# Designing an antibody against cytochrome c556

The target is cytochrome c556 from Gammaproteobacteria: MHHLSRSGLSLLLVFLLGWLPIQAQAEMSARDVDLRIDTFDEIDRLFKALRFKVVNQRSTDRQGAMVYSSELVRLGYRLPDLFDHPSPREMFPQSRARPEIWNRKDRYDFLMDEFLDNLEKIHEDLSAGRMSQAGQLIDRTAQGCRRCHNTFRYR

The starting antibody Fv, with heavy (HC) and light (LC) chains each numbered sequentially: VH: EVQLVESGGGLVQPGRSLRLSCTASGFTFSFFRMDWVRQAPGKGLEWVAEINNNDGIVHTEYAESVKGRFTISRDDSKSIVYLQMNSLRTEDTALYYCTRSRTIPGSRRRRTPMRVWGKGTTVTVSS VL: DIQMTQSPSSVSASVGDRVTITCRASQSVGLSLNWYQQKPGKAPKLLIYKTSTLRSGVPSRFSGSGSGTDFTLTISSLQPEDFASYFCQQDNSLPLTFGGGTKVEME

Folding the sequences together gives this model.
Amino acid sequence: MHHLSRSGLSLLLVFLLGWLPIQAQAEMSARDVDLRIDTFDEIDRLFKALRFKVVNQRSTDRQGAMVYSSELVRLGYRLPDLFDHPSPREMFPQSRARPEIWNRKDRYDFLMDEFLDNLEKIHEDLSAGRMSQAGQLIDRTAQGCRRCHNTFRYR
Amino acid sequence: EVQLVESGGGLVQPGRSLRLSCTASGFTFSFFRMDWVRQAPGKGLEWVAEINNNDGIVHTEYAESVKGRFTISRDDSKSIVYLQMNSLRTEDTALYYCTRSRTIPGSRRRRTPMRVWGKGTTVTVSS
Amino acid sequence: DIQMTQSPSSVSASVGDRVTITCRASQSVGLSLNWYQQKPGKAPKLLIYKTSTLRSGVPSRFSGSGSGTDFTLTISSLQPEDFASYFCQQDNSLPLTFGGGTKVEME
């Protein structure tokens, strides 16, 4: 009778499959969360540097400002994919993400789209030499970041 | 504001060649995926080709119906995307749109929606 | 290739009506489904991406839903400016493919 081997195999497979799927999912999600945190940290650093140069210093160094704005666009484009799966602080203590990101995903994606649009427009204004217009947009983008953080990020 | 302006359309005989241009203003080409999408008279939309920059490496892709006949290329110094169309057929008759999309750095599979569209340029292939 | 089938091909509707357009993929596209609006003589405009996310500036009467193979665009209360053709498009895999379109016209 092969019932014993099927029962024993089923128990072992459930135990092993439980570990394998959980470990694989955690590794992929943990990697995504770490990459997300690093990406946001770099975006924050670059945005502050860009704002300081263009808004505070009122620098005429258009090419130097464009290095910051171009990198911001490139890094910004990575963000949407890093929020594809629910990964709030409740699952990953190193994260500052609130579960509202996924509970209100349409609202979050709308604000993310506005942020990316603003990064693109900042770079386009700098490319065209419109330094004052770029500075005004940088300030408005900073306000949008604060609004998004108030809703979707833990302190 | 970003604008895309297509040109180079016209009336040509089957078997001949035509080159379309898409001129863009005010952006760095290397950060965006550019596509050609066509619309035959009274018909729906058909994707034709893309040119994408993924971390400094340029990639192109083509619809099967145009593969081997059409070539997409770009000139970053002029901010122009080209579509070289060889061995034209009557079924290539369409309004050709140029589009701009965000890239996804480090990904070759994932695509983003076409957020900016040009007005189009008409290609008519007729005897 | 992933074939996109839209229905209906046309809809006659009045201002204020609720309009529903469906799009079916021949195989799963996950959430990678976009909706475009095209008015006569104009280029398409992106309305919705990732199934349900409105592009900035698109009125809230537009909504998208679905997943996998079955998707829906809904206009909750049709306005005069909404008479147009609507196209779904998948960007899950190459070749990028569009639905055949749905013309929404005044009746």

All structures and binding effects here are computed predictions, not measurements.

## Candidate 1

Problem: Does changing HC phenylalanine 31 to tyrosine and LC arginine 55 to glutamate give the target a stronger partner?

Solution: No, a weaker one is predicted, so the starting design remains the parent sequence. HC Phe31 rests against target Ser70 and His123, while LC Arg55 grazes target Phe110 and Asp113. The candidate cannot be placed reliably, but a glutamate near that aspartate may be repelled.

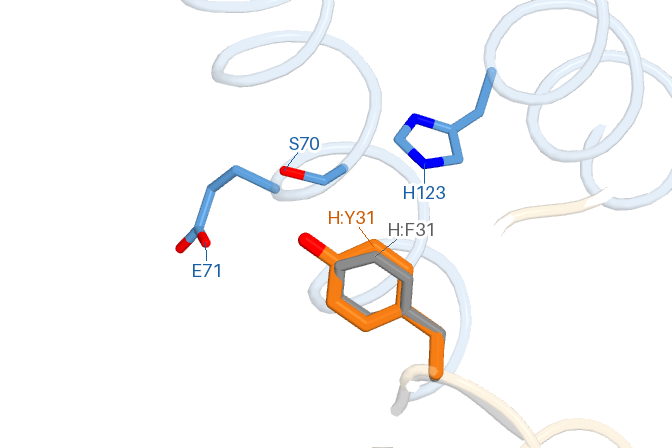
HC phenylalanine 31 (gray) to tyrosine (orange), overlaid on the parent pose, with target Ser70, Glu71 and His123 (blue). In every panel, a dashed line is a polar contact in that particular model; the text counts only contacts that most of the models share.

## Candidate 2

Problem: Does changing HC arginine 102 to leucine and LC serine 52 to asparagine strengthen or weaken the complex?

Solution: It weakens the modelled complex. HC Arg102 forms salt bridges with target Asp113, Asp117 and Glu120, and LC Ser52 hydrogen-bonds to target Asp106. The new contacts are uncertain, but uncharged leucine cannot replace those bridges.

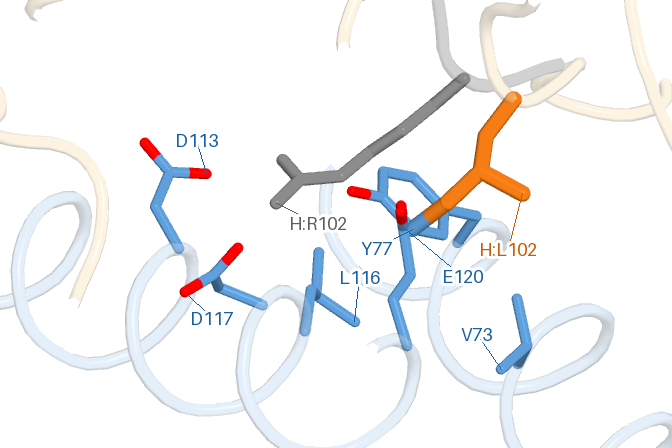
HC arginine 102 to leucine, with target Tyr77, Asp113, Asp117 and Glu120.

## Candidate 3

Problem: Tell me if changing HC phenylalanine 27 to tyrosine and HC aspartate 55 to leucine compromises binding.

Solution: Yes, predicted binding is compromised. HC Phe27 only brushes target Glu124, as HC Asp55 does target Arg74. With no dependable pose for the candidate, these marginal contacts leave the loss unexplained.

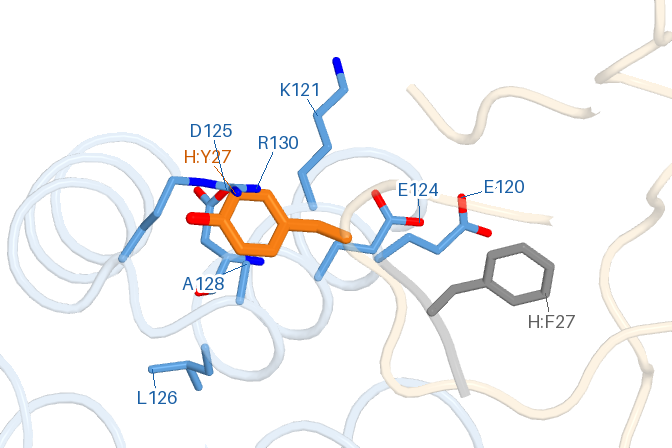
HC phenylalanine 27 to tyrosine, overlaid on the parent pose near target Glu124, Asp125 and Arg130.

## Candidate 4

Problem: Could you check whether changing HC arginine 100 to valine and HC threonine 103 to proline makes a stronger partner?

Solution: It makes a weaker one in the prediction, with no clear placement. HC Arg100 pairs with target Glu120 and Glu124, and HC Thr103 skims target Tyr77. Valine gives up the charge pairing and proline may distort the loop, so either could be responsible.

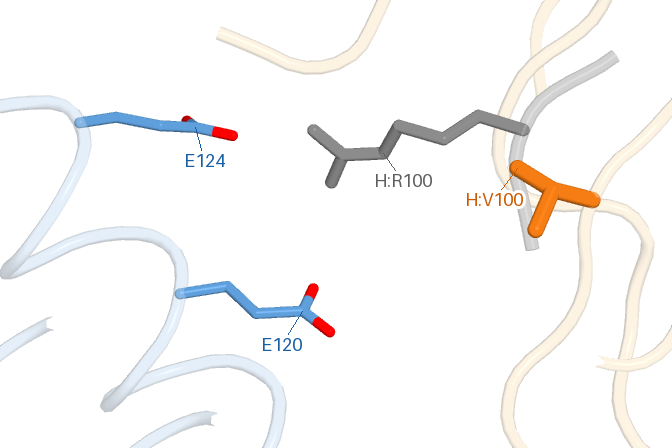
HC arginine 100 to valine, with target Glu120 and Glu124.

## Candidate 5

Problem: Is the complex stronger or weaker after changing HC phenylalanine 32 to serine and HC arginine 115 to histidine?

Solution: Weaker, as computed. HC Phe32 lies against target Glu120, and HC Arg115 forms a salt bridge with target Asp113. The new arrangement is unresolved, but small serine probably loses packing, and mostly neutral histidine is a poor substitute for a positive charge.

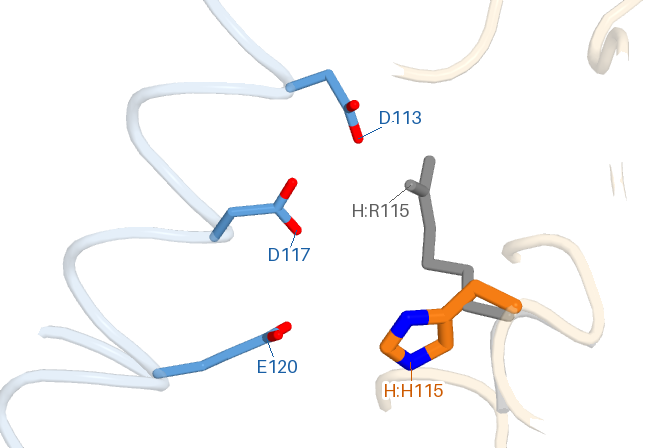
HC arginine 115 to histidine, overlaid on the parent pose near target Asp113, Asp117 and Glu120.

## Candidate 6

Problem: Does changing HC phenylalanine 31 to leucine and HC arginine 110 to leucine compromise binding?

Solution: Yes, binding is expected to suffer. The changes remove the ring beside target Ser70 and His123 and the charge that pairs with target Asp81 and Asp84. No trustworthy pose emerges, and neither change can be blamed alone.

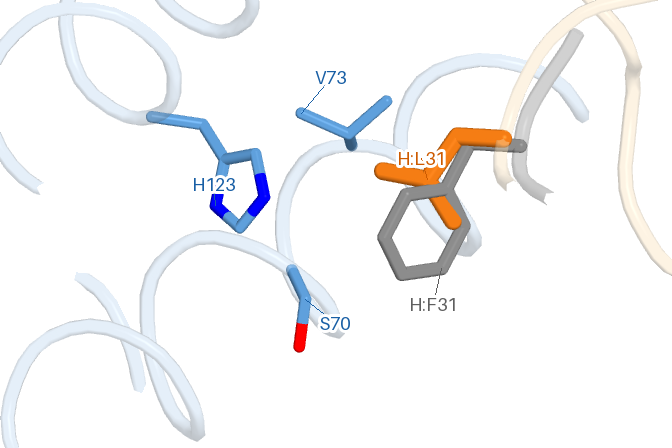
HC phenylalanine 31 to leucine, overlaid on the parent pose near target Ser70, Val73 and His123.

## Candidate 7

Problem: Does the target gain a stronger partner from changing HC isoleucine 104 to methionine and HC arginine 115 to lysine?

Solution: Yes, a stronger one is predicted, and it becomes the parent sequence. HC Ile104 hardly reaches target Asp81, whereas methionine settles against target Pro80. HC Lys115 keeps the salt bridge to target Asp113 and adds one to Asp117. Flexible nonpolar packing and a charge shared between two acids may both help.

Elsewhere, HC Thr28 gains packing with target His123, HC Thr103 meets target Tyr77, and LC Lys50 pairs with target Asp109. HC Arg100 loses its bridge to target Glu120, while HC Pro105 and HC Arg110 lose packing with target Arg78 and Asp81, respectively.

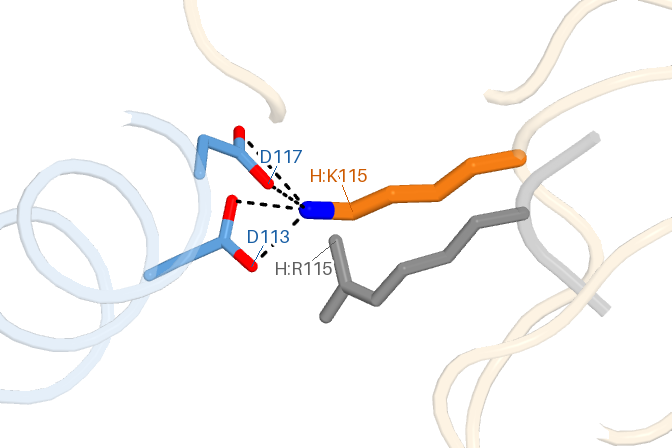
HC arginine 115 to lysine, with target Asp113 and Asp117.

## Candidate 8

Problem: Does changing HC arginine 102 to leucine and LC threonine 53 to arginine strengthen or weaken the complex?

Solution: It greatly weakens the predicted complex, leaving its geometry uncertain. HC Arg102 bridges target Asp113, Asp117 and Glu120, while LC Thr53 sits against target Asp109 and Phe110. A new positive charge on LC apparently cannot replace the one removed from HC, and its bulk may interfere.

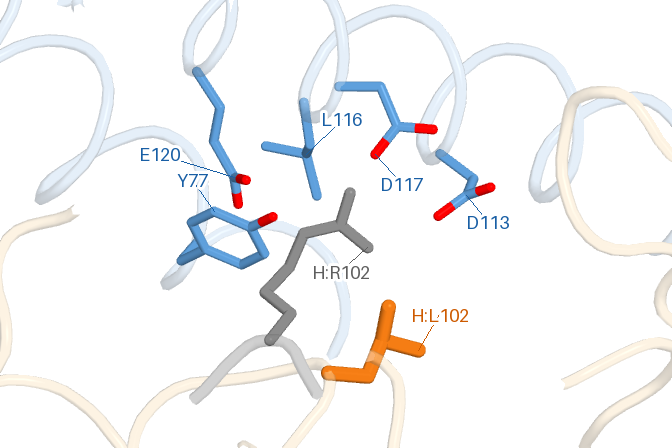
HC arginine 102 to leucine, with target Asp113, Asp117 and Glu120.

## Candidate 9

Problem: Tell me if changing HC arginine 102 to leucine and LC threonine 53 to isoleucine compromises binding.

Solution: Yes, modelled binding is severely compromised, with no reliable pose. Isoleucine keeps threonine's branched shape at the position facing target Asp109 and Phe110, yet the outcome resembles candidate 8. That points toward their shared loss of the HC Arg102 salt bridges.

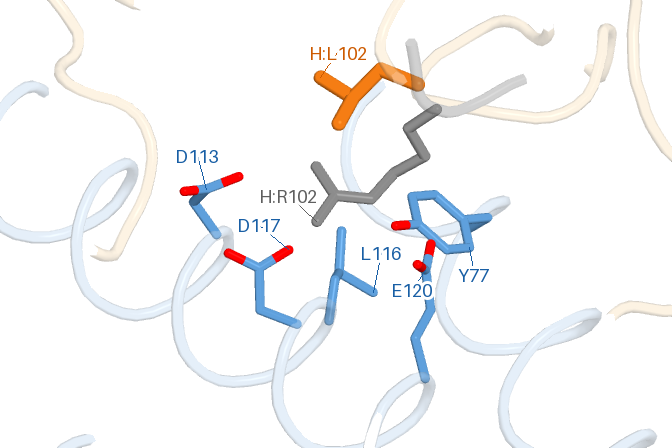
HC arginine 102 to leucine, with target Tyr77, Asp113, Leu116, Asp117 and Glu120.

## Candidate 10

Problem: Would changing HC phenylalanine 31 to tryptophan and HC proline 105 to glutamate make a stronger partner than the parent sequence?

Solution: No, a far weaker one is expected. In the parent sequence, HC Phe31 nestles against target Ser70, Val73 and His123, and HC Pro105 against target Tyr77. Tryptophan may be too large, and glutamate may sacrifice packing and loop rigidity, though no firm structure supports either idea.

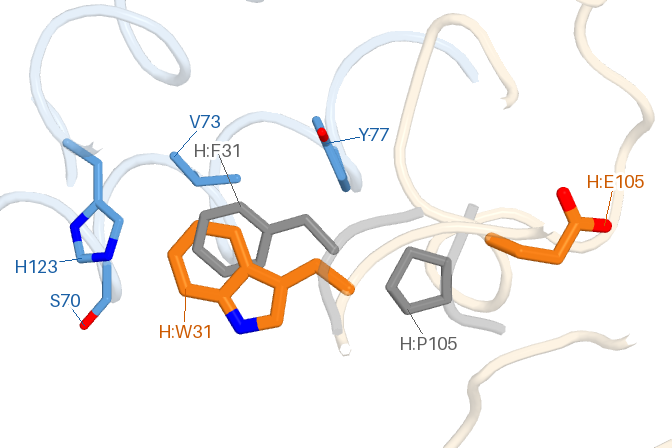
HC phenylalanine 31 to tryptophan and HC proline 105 to glutamate, overlaid on the parent pose near target Val73, Tyr77 and His123.

## Candidate 11

Problem: Does the complex strengthen or weaken on changing HC phenylalanine 31 to tryptophan and HC methionine 104 to lysine?

Solution: It weakens sharply in the prediction, and the new contacts are unknown. Tryptophan may again crowd the surface around target Val73, while lysine brings a charge where methionine offers nonpolar contact with target Pro80.

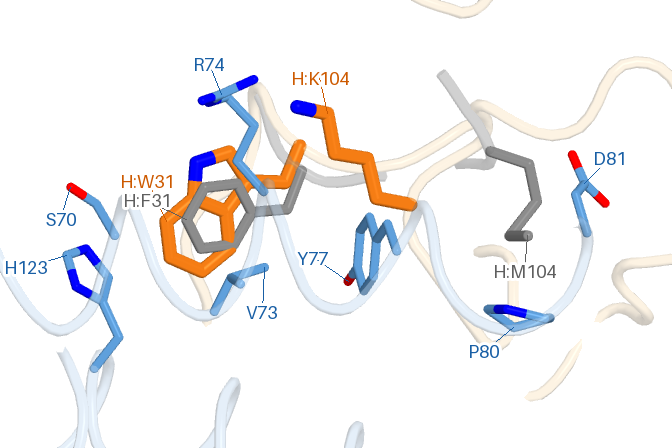
HC phenylalanine 31 to tryptophan and HC methionine 104 to lysine, overlaid on the parent pose near target Val73, Pro80 and His123.

## Candidate 12

Problem: Is binding compromised by changing HC glycine 26 to lysine and HC phenylalanine 31 to histidine?

Solution: Yes, computed binding falls steeply, without a settled pose. HC Gly26 scarcely contacts target Glu124, but its backbone flexibility may matter. Histidine is more polar than phenylalanine and may suit target Val73 less well.

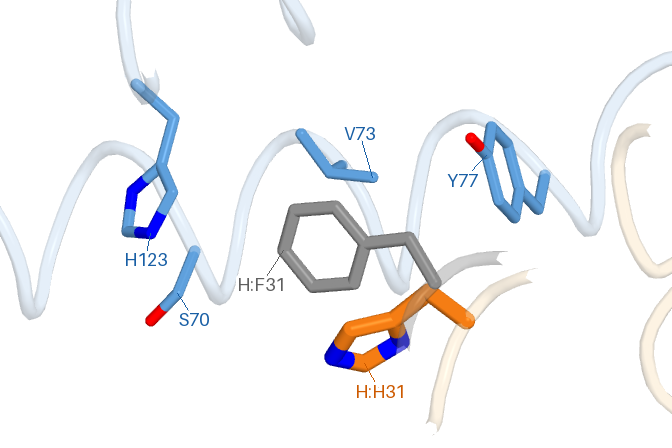
HC phenylalanine 31 to histidine, overlaid on the parent pose near target Ser70, Val73 and His123.

## Candidate 13

Problem: Could you check whether changing HC arginine 102 to serine and LC serine 52 to arginine yields a stronger partner?

Solution: The predicted partner is much weaker and cannot be positioned with confidence. Serine lacks both the charge of HC Arg102 and its reach along target Tyr77 and Leu116. LC Ser52 only grazes target Asp106, and arginine there apparently cannot compensate.

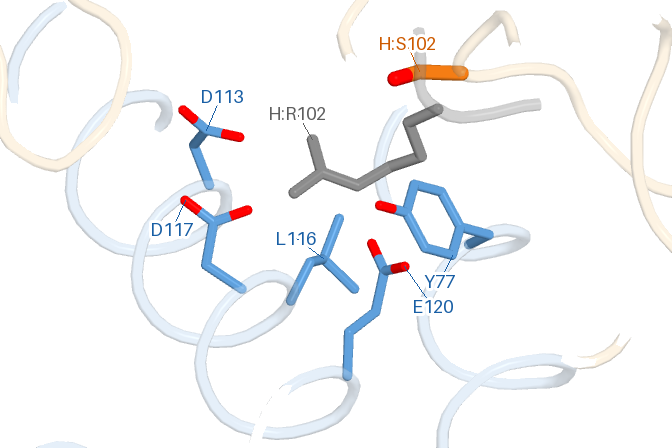
HC arginine 102 to serine, with target Tyr77, Asp113, Leu116, Asp117 and Glu120.

## Candidate 14

Problem: Does changing HC arginine 102 to asparagine and LC lysine 50 to tryptophan strengthen or weaken the complex?

Solution: It weakens the modelled complex greatly. Asparagine is polar but cannot form salt bridges with target Asp113, Asp117 and Glu120. LC Lys50, although near the like-charged target Lys105, pairs with target Asp109. The new pose is uncertain, but both lost charges could contribute.

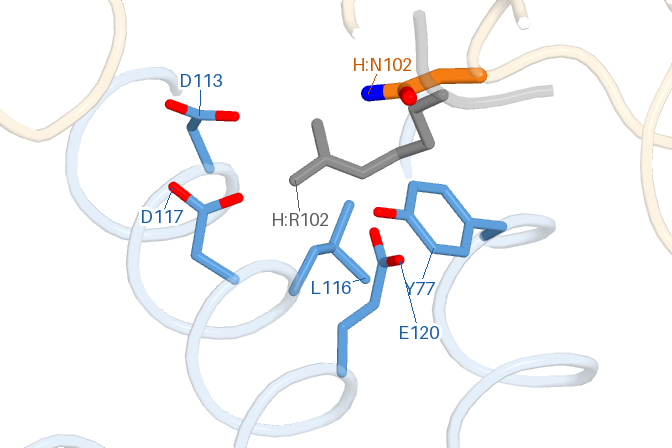
HC arginine 102 to asparagine, with target Asp113, Asp117 and Glu120.

## Candidate 15

Problem: Tell me if changing HC threonine 28 to tyrosine and HC phenylalanine 31 to leucine compromises binding.

Solution: It doesn't; predicted binding strengthens, and this becomes the parent sequence. HC Thr28 rests on target His123, whereas the larger tyrosine also reaches target Ser127 and makes a backbone hydrogen bond with target Glu124. HC Leu31 retains target Val73 but gives up Ser70 and His123, and HC Thr103 loses its packing with target Tyr77. The tyrosine's broader contact plausibly helps, though these changes arrive together.

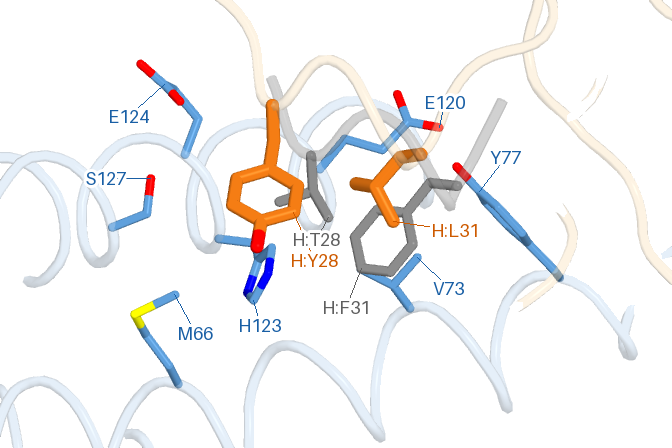
HC threonine 28 to tyrosine and HC phenylalanine 31 to leucine, with target Val73, His123, Glu124 and Ser127.

## Candidate 16

Problem: Does changing HC threonine 103 to glutamine and HC arginine 110 to leucine give the target a stronger partner?

Solution: Yes, a stronger one is computed, and it becomes the parent sequence. HC position 103 only brushes target Tyr77 before and after. HC Arg110 contacts target Pro80 and bridges target Asp81 and Asp84, whereas leucine simply lies against that Asp81. These contacts do not explain the gain. Both leucines from candidate 6 are now present, suggesting that their effect depends on the surrounding sequence.

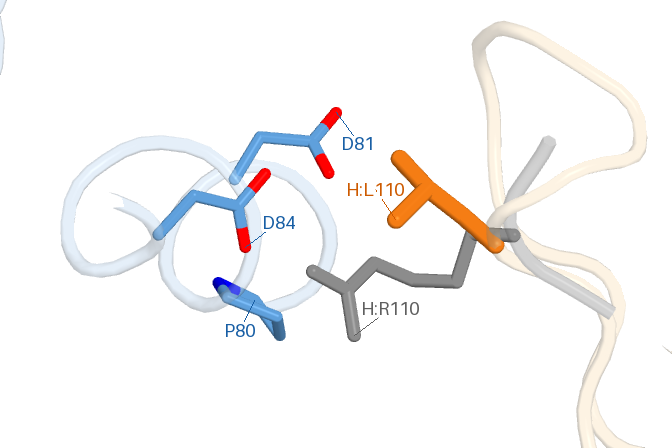
HC arginine 110 to leucine, with target Pro80, Asp81 and Asp84.

## Candidate 17

Problem: Is the complex strengthened or weakened by changing HC tyrosine 28 to threonine and HC methionine 114 to phenylalanine?

Solution: It is greatly weakened in the prediction, so the parent sequence stands. Threonine keeps the contact with target His123 and the backbone bond with target Glu124, and adds another hydrogen bond to that glutamate, but loses target Ser127. HC position 114 has no consistent target contact with either side chain. The pose shifts, perhaps through the lost tyrosine ring or an indirect effect of phenylalanine on its loop.

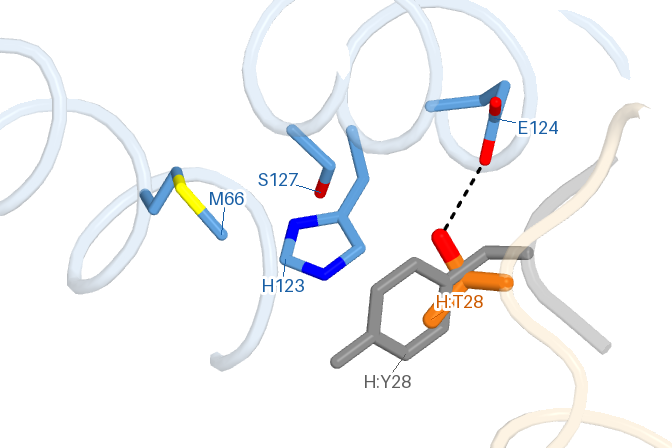
HC tyrosine 28 to threonine, with target Met66, His123, Glu124 and Ser127.

## What the target wants

The best design is candidate 16, predicted to bind far better than the start through a confidently modelled interface: VH: EVQLVESGGGLVQPGRSLRLSCTASGFYFSLFRMDWVRQAPGKGLEWVAEINNNDGIVHTEYAESVKGRFTISRDDSKSIVYLQMNSLRTEDTALYYCTRSRQMPGSRRLRTPMKVWGKGTTVTVSS VL: DIQMTQSPSSVSASVGDRVTITCRASQSVGLSLNWYQQKPGKAPKLLIYKTSTLRSGVPSRFSGSGSGTDFTLTISSLQPEDFASYFCQQDNSLPLTFGGGTKVEME

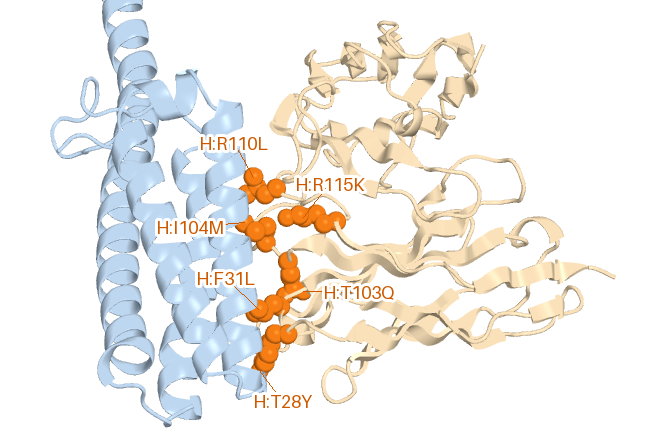
The final complex, with the target pale blue, the binder pale orange and side chains that differ from the start as orange spheres.

This design carries HC Tyr28, Leu31, Gln103, Met104, Leu110 and Lys115. They enter in pairs, so their individual contributions remain inferences.

The predictions favor long, positive side chains facing target Asp113, Asp117 and Glu120. HC Arg102 bridges all three, and HC Lys115 the first two. Every candidate that replaces HC Arg102 fares worse, whatever accompanies the change. Not every salt bridge is needed, however, since the final interface lacks those originally made by HC Arg100 and Arg110.

Around this charged center, the predictions favor close packing: aromatic HC Tyr28 on target His123 and Ser127, nonpolar HC Leu31 on target Val73, and the HC Phe32 ring on target Glu120. Flexible HC Met104 and rigid HC Pro105 together cover target Tyr77 and Pro80, while LC Tyr49, Thr53 and Ser56 line target Asp109, Phe110 and Asp113.

Above all, the predictions argue against removing the charge at HC 102. In the pairs tried, they also disfavor tryptophan, tyrosine or histidine at HC 31, charged residues at HC 104 or 105, and arginine at LC 52 or 53 as a substitute for HC Arg102.